# Redesigning a nanobody against an Acinetobacter CdiI protein

The target is a CdiI family contact-dependent growth inhibition immunity protein from Acinetobacter.

Target sequence: MKHVNVYFNSQYIEVTSWNDGGCWLLNLDFEPIKLSTNVKNKILGESIQIALNAGKNIPPENVKNILFSPELDSLMTERDKKLMAEFGYKSKKALFKHMRKVSITYINDTYKISPSHQDGLDYSFTGLSKADEIILPNDATDEELGQAVRLAYEKCTSIY

Starting nanobody, numbered sequentially along the chain: EVQLVESGGGLVQPGRSLTLSCAASGFNLSDNNAGWYRQAPGKQRELVAAIVVGNTFFADSVKGRFTISRDNAKNSIYLQMNSLRPEDTALYYCAAASDYNGRMYWGQGTQVTVSS

Co-folded model of the target and the binder:
Amino acid sequence: MKHVNVYFNSQYIEVTSWNDGGCWLLNLDFEPIKLSTNVKNKILGESIQIALNAGKNIPPENVKNILFSPELDSLMTERDKKLMAEFGYKSKKALFKHMRKVSITYINDTYKISPSHQDGLDYSFTGLSKADEIILPNDATDEELGQAVRLAYEKCTSIY
Amino acid sequence: EVQLVESGGGLVQPGRSLTLSCAASGFNLSDNNAGWYRQAPGKQRELVAAIVVGNTFFADSVKGRFTISRDNAKNSIYLQMNSLRPEDTALYYCAAASDYNGRMYWGQGTQVTVSS
């Protein structure tokens, strides 16, 4: 399986790649793709395909060393500071308050596009119901993928 | 704000069982990584068990004795500790990570003491 998270924010869209270790693990070898909030659907879809293709399989013995590591926590703190400085967010609350996440999983020759519910700061998202998911066939174009992701974005909810 | 609250610790005799609970607020455990760490006096904190979507992971020292479970309706995880030994004596922490980005939250801990 392949997995991508797209984080929509007020000043940017960020496309991230994820590795499969029997759970989704951030792909640290992939530099997240930063896009303008008004990027064309074709470019958004193309970026998601690049991020999906970058995903790797992680051997089970390595997963325990990655989960909950202090090194990863430090890297995420540094990443947040860079985003805040680059895009002009003045606080952690400002960075997260309007953020939405859309997940894309490629499985069984289909794209599963899932909106989320934000229930806190610091990338705190949960899944919505299966009825809110968008399914695309494996021959979906980059434009169709980008369009579906934006439709899922509109379904996202938040406590904020 | 995120809170993780552990309960169920106490003093028990060797060979007995305990169940630890961790309830979350401000954070949903159902789609996120969660687990238990422990720290004995004078030792570094170590992973005991983790639960993720579709999988569980255990320290070698507790395999076959401990199990971990999740109750999504109660937004809680549980550590079932069987066949307890004196070396399991430690402060046990609940931990959770938001959205696989590695941002971590910790509880205040619950003490488990295994002694005659």
């Amino acid at each position: 399986m392949k997995h991508v998270n797209v984080y929509f924010n007020s000043q940017y869209i960020e496309v991230t790649s994820w590795n499969d270790g029997g759970c989704w693990l951030l792909n640290l070898d992939f530099e997240p793709i930063k896009l303008s909030t008004n990027v064309k659907n074709k470019i958004l879809g193309e970026s998601i395909q690049i991020a999906l293709n970058a995903g790797k399989n992680i051997p089970p013995e390595n997963v325990k060393n990655i989960l909950f590591s202090p090194e990863l926590d430090s890297l995420m703190t540094e990443r947040d500071k860079k985003l805040m400085a680059e895009f002009g967010y003045k606080s952690k609350k400002a960075l997260f308050k309007h953020m939405r996440k859309v997940s894309i999983t490629y499985i069984n020759d289909t794209y599963k596009i899932s909106p989320s519910h934000q229930d806190g700061l610091d990338y705190s998202f949960t899944g919505l119901s299966k009825a809110d998911e968008i399914i695309l066939p494996n021959d979906a174009t980059d434009e169709e993928l980008g369009q579906a992701v934006r439709l899922a974005y509109e379904k996202c909810t938040s406590i904020y | 704000e995120v809170q993780l609250v552990e309960s169920g610790g106490g003093l028990v005799q060797p060979g007995r069982s305990l169940t630890l609970s961790c309830a979350a607020s401000g954070f949903n455990l159902s789609d996120n990584n969660a687990g238990w760490y422990r720290q004995a006096p004078g030792k570094q904190r170590e992973l005991v068990a983790a639960i993720v979507v579709g999988n569980t992971f255990f320290a070698d020292s507790v395999k076959g004795r401990f199990t971990i479970s999740r109750d999504n309706a109660k937004n809680s995880i549980y550590l079932q500790m069987n066949s307890l030994r004196p070396e399991d004596t430690a402060l046990y922490y609940c931990a959770a990570a938001s959205d696989y980005n590695g941002r971590m939250y910790w509880g205040q801990g619950t003490q488990v003491t295994v002694s005659s």

Every structure and binding effect described here is predicted by computation rather than measured.

## 1. Do G35L and D99E make this nanobody a better predicted binder?

Result: No, a worse one, so the starting design remains the incumbent, the best so far. In the binder's CDR3 loop, Asp99 forms a hydrogen bond with target Tyr7 and a salt bridge with target Lys101, while Gly35 in CDR1 grazes target Phe68. Glutamate keeps the charge on a longer arm and leucine adds bulk, but the variant cannot be placed reliably, and either could be responsible.

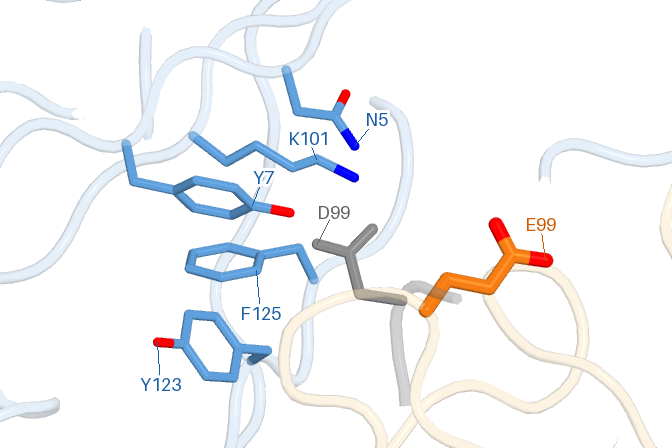
D99E on the earlier pose, with the old side chain gray, the new one orange, and target residues including Tyr7 and Lys101 blue. Only one of the repeated predictions is pictured each time, with dashes for its possible hydrogen bonds; only those that persist from model to model count as bonds in the text.

## 2. Would D99S help or hurt the modelled interaction?

Result: It is predicted to hurt. Serine is short and neutral, so it cannot keep the salt bridge to target Lys101. No dependable pose emerges, which suggests that the starting arrangement leans on the binder's Asp99.

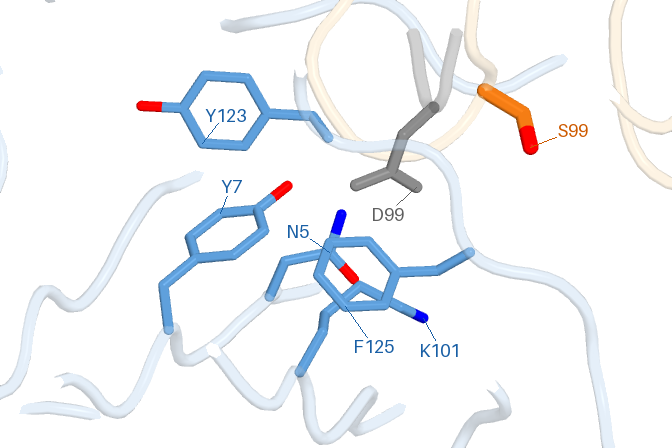
D99S beside target Asn5, Tyr7 and Lys101.

## 3. Is the N55Y, D99Y, Y100I variant predicted to bind more tightly or loosely than the incumbent?

Result: More loosely, in the model. The binder's Asn55, in CDR2, hydrogen-bonds to the backbone of target Gly22, and its Tyr100 rests against target Trp18 and Trp24. The variant alters both and removes the charge at 99. With its placement uncertain, these effects cannot be separated.

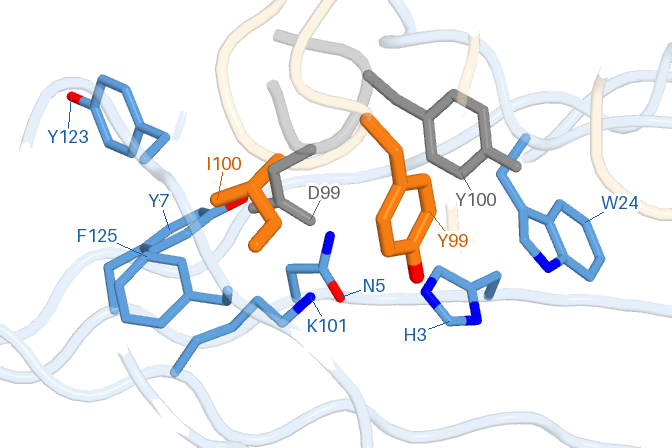
Y100I and D99Y on the earlier pose, near target Tyr7, Trp24 and Lys101.

## 4. Is predicted binding diminished in the G35M, G102H variant?

Result: Yes, computed binding is diminished. Both binder glycines make only glancing contact, Gly35 with target Phe68 and Gly102, in CDR3, with target Leu72, Asp73 and Met76. Replacing glycine adds bulk and restricts the backbone, but there is no trustworthy structure to show which replacement causes trouble.

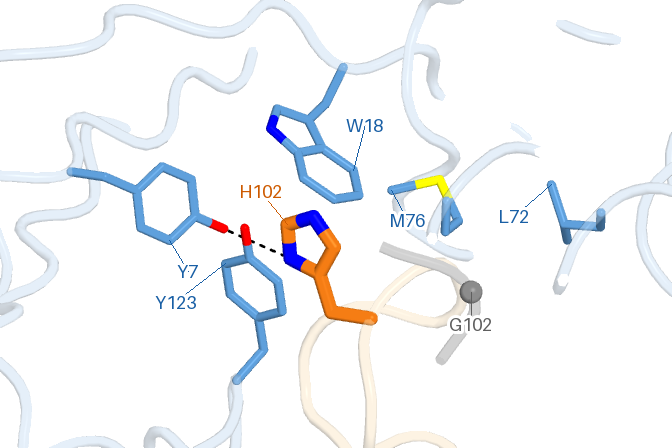
G102H among target Trp18, Leu72, Met76 and Tyr123.

## 5. Does A50S make a better predicted binder?

Result: No, the prediction is worse. The binder's Ala50, in CDR2, brushes target Leu67 and Phe68. A hydroxyl beside these greasy side chains might lose water without gaining a partner, although the variant's pose is too uncertain to confirm this.

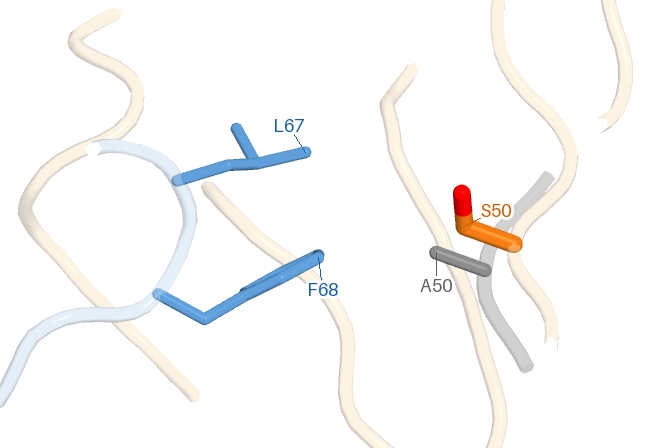
A50S next to target Leu67 and Phe68.

## 6. Would G102M help or hurt the modelled interaction?

Result: It is predicted to help greatly, and this variant becomes the incumbent. Where glycine only skimmed the surface, the binder's Met102 nestles against target Tyr7, Trp18, Leu26, Met76 and Tyr123. A flexible, nonpolar side chain appears well suited to this aromatic-rich pocket.

Its binder neighbours gain too. Tyr100 reaches target His3, while Asn101 meets target Leu25 and hydrogen-bonds to the backbone of Leu26.

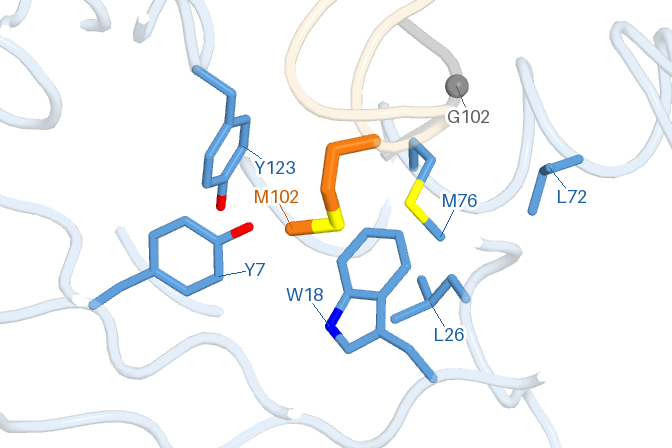
G102M with target Tyr7, Trp18, Leu26, Met76 and Tyr123.

## 7. Relative to the incumbent, is the M102W, R103V variant a tighter or looser predicted binder?

Result: Looser, by the computation. The binder's Trp102 lies against target Leu72, Asp73 and Met76, giving up methionine's aromatic partners. Next door, Arg103 forms salt bridges with target Asp80 and Asp122, which valine trades for contact with target Phe68.

Some packing is gained and some lost elsewhere, and binder Ser98 loses its hydrogen bond to the Asp122 backbone. The vacated pocket, the missing charge or both could explain the decline.

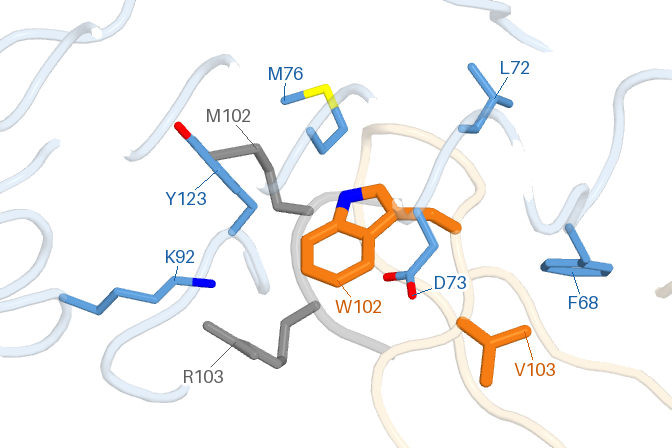
M102W and R103V near target Phe68, Leu72, Asp73 and Met76, with the old binder laid onto the new pose.

## 8. Is predicted binding diminished in the N33D, A97Y variant?

Result: Yes, it is predicted to fall sharply. The binder's Asn33 in CDR1 and Ala97 in CDR3 both sit against target Phe68. A charge beside that ring could be costly, and tyrosine may not fit in alanine's space. Neither idea can be checked, because the variant has no well-defined pose.

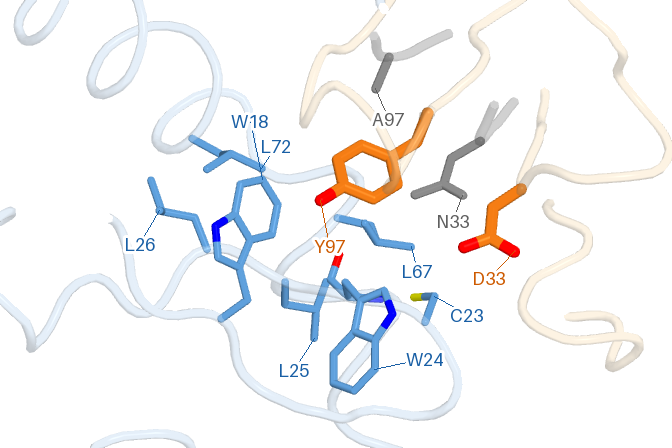
A97Y and N33D near target Trp24, Leu25, Leu67 and Leu72.

## 9. With Met102 in place, does D99S make a better predicted binder?

Result: No, a far worse one in the model. The incumbent's Asp99 hydrogen-bonds to target Asn5 and Tyr7, pairs with target Lys101 and leans on target Tyr123. The serine variant again cannot be placed with confidence, suggesting that this pose still depends on the aspartate's polar network.

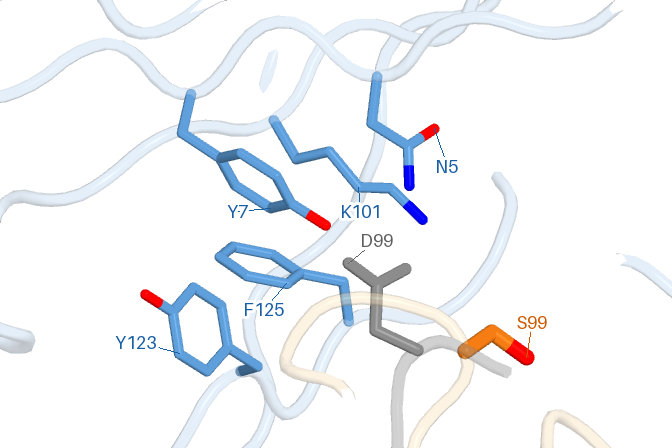
D99S on the earlier pose, beside target Asn5, Tyr7, Lys101 and Tyr123.

## 10. Would N28L, F57Y and N101I help or hurt the modelled interaction?

Result: They are predicted to hurt badly. The binder's Ile101 touches target Trp18, Leu26 and Leu72, but lacks asparagine's hydrogen bond to the Leu26 backbone, and neighbouring Tyr100 loses target His3. In CDR1, position 28 stays peripheral.

In CDR2, Tyr57 keeps phenylalanine's contact with target Val63 and adds a hydrogen bond to the target's Gly21 backbone, while binder Tyr105 gains one to target Asp122. The lost bond at 101 may outweigh these gains, but no replacement is isolated.

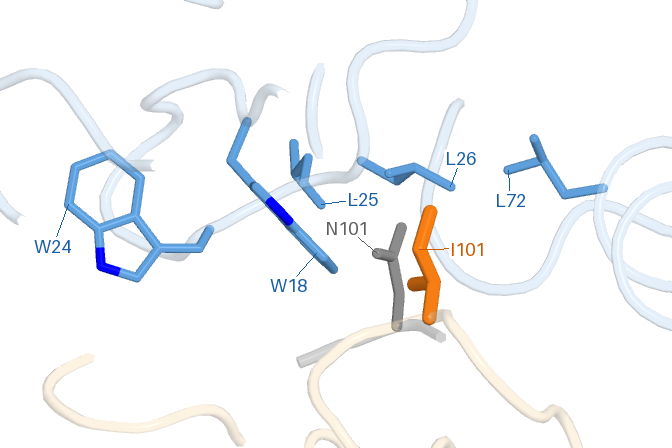
N101I among target Trp18, Leu25, Leu26 and Leu72.

## 11. Is the Y100I, N101I, R103Y variant predicted to bind more tightly or loosely than the incumbent?

Result: Far more loosely, as modelled. CDR3 gives up a ring lying against target His3, Trp18 and Trp24, an amide at the target's Leu26 backbone, and the charge that pairs with target Asp80 and Asp122. No convincing pose remains to show which loss matters most.

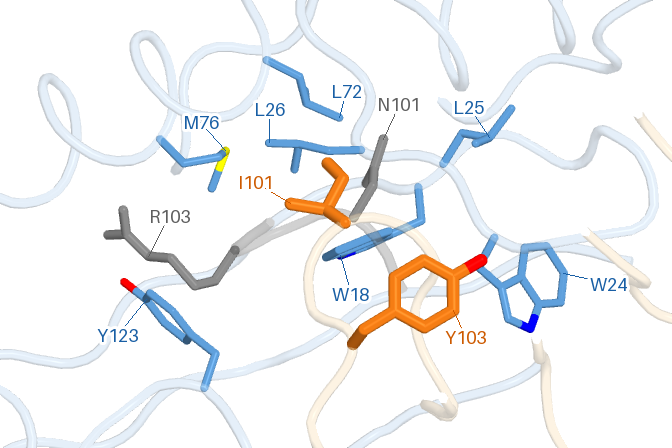
N101I and R103Y near target Trp18, Leu26, Met76 and Tyr123.

## 12. Is predicted binding diminished in the D99S, M104Q variant?

Result: No; computed binding is greatly enhanced, and this variant becomes the incumbent. The pose shifts. The binder's Ser99 leaves the network around target Lys101, touches target Cys23 and hydrogen-bonds to the Trp24 backbone. Further along CDR3, Met104 lay against target Phe68, Leu72 and Asp73, whereas Gln104 hydrogen-bonds to the backbone of target Leu67 and Ser69.

Binder Val52 moves from target Cys23 to Val63 and Lys64, and binder Val53 meets target Gly22. The binder's Phe57 loses target Val63, and its Asp60 loses a salt bridge to Lys64.

D99S alone does far worse on the same background, so Gln104 makes the difference, perhaps by securing a pose in which serine has a partner. M104Q without D99S is untested.

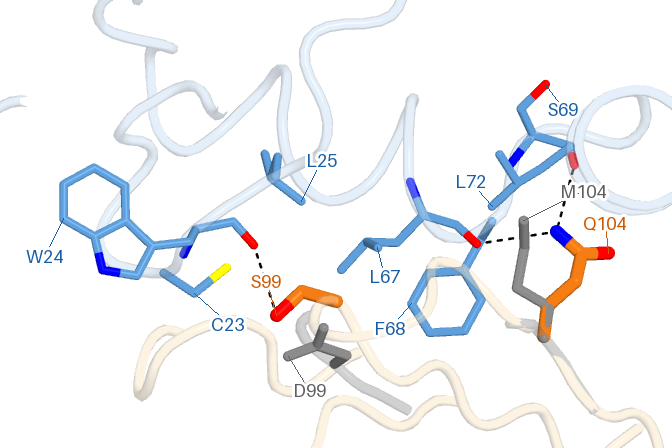
D99S and M104Q near target Cys23, Trp24, Leu67 and Ser69, with the old binder laid onto the new pose.

## 13. Do D31S, A34V and F57Y make a better predicted binder?

Result: Yes, the prediction improves, and all three are carried forward. The binder's Phe57 lies against target Pro60, Glu61 and Lys64. Tyrosine keeps the last two contacts and hydrogen-bonds to the Pro60 backbone.

In CDR1, position 31 has no lasting target contact and position 34 only grazes target Phe68, both before and after. The new hydrogen bond is the most visible explanation, though the CDR1 replacements could contribute indirectly.

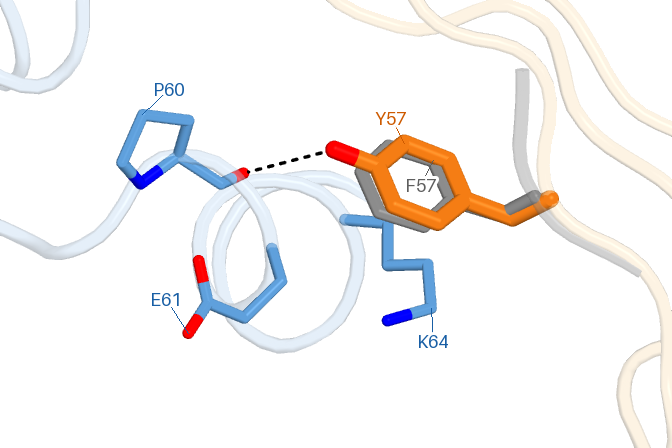
F57Y beside target Pro60, Glu61 and Lys64.

## 14. Would Y100I and N101F help or hurt the modelled interaction?

Result: They are expected to hurt greatly. In the current pose, the binder's Asn101 hydrogen-bonds to the backbone of target Asp122. Phenylalanine exchanges that for packing against target Tyr123 and Ser124, and binder Arg103 loses its packing against Asp122.

Binder position 100 makes only faint contact either way, including with target Trp18. That points toward the lost hydrogen bond without proving it responsible.

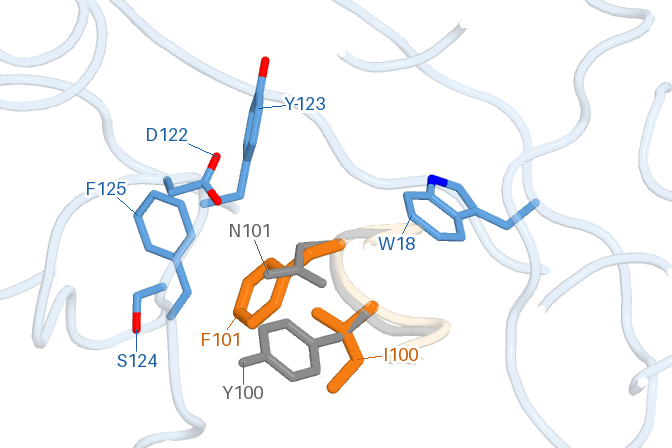
N101F and Y100I near target Trp18, Asp122, Tyr123 and Ser124.

## 15. Relative to the incumbent, is the R103H variant a tighter or looser predicted binder?

Result: Far looser, by prediction. Shorter and mostly neutral, histidine rests on target Tyr123 and loses arginine's salt bridges to target Asp80 and Asp122. The binder's Ser99 and Asn101 also lose their hydrogen bonds to the target backbone.

New packing of binder Tyr100 against target Trp24 and binder Gln104 against target Phe68 does not compensate. Arginine's reach and charge seem well worth the nearby positive charge of target Lys92.

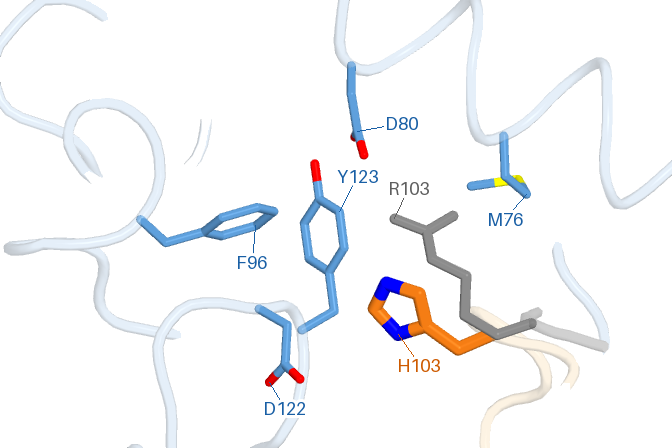
R103H with target Asp80, Asp122 and Tyr123.

## What this target wants from a binder

The best design comes from variant 13 and carries D31S, A34V, F57Y, D99S, G102M and M104Q. It is predicted to bind far better than the start, with a confidently modelled interface.

Final sequence: EVQLVESGGGLVQPGRSLTLSCAASGFNLSSNNVGWYRQAPGKQRELVAAIVVGNTYFADSVKGRFTISRDNAKNSIYLQMNSLRPEDTALYYCAAASSYNMRQYWGQGTQVTVSS

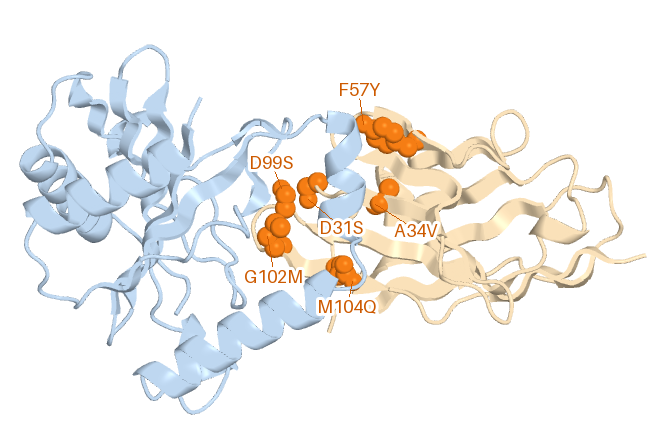
The whole final complex, with the target pale blue, the binder pale orange and side chains that differ from the start as orange spheres.

The predictions favor a CDR3 that surrounds a hydrophobic anchor with polar contacts. Binder position 102 suits a flexible, nonpolar methionine, which ends up against target Leu25, Leu26 and Met76. Position 103 suits a long, positive arginine that reaches target Asp80 and Asp122. The binder's Ser99, Asn101 and Gln104 hydrogen-bond to the target backbone, with serine favored only alongside that glutamine.

Around this core, binder Tyr37, Ala95, Ala97 and Trp106 cover target Phe68, and binder Asn33 meets Leu67. In CDR2, Val52 and Val53 supply nonpolar packing, while Tyr57 offers both a ring and a hydrogen bond.

The predictions argue against removing Arg103, placing serine at 50, or introducing Ser99 alone. Variants with hydrophobic residues at 100 and 101, rings at 102, bulk at 35, or Asp33 with Tyr97 also fare worse, though each carries several replacements, so those warnings are less certain.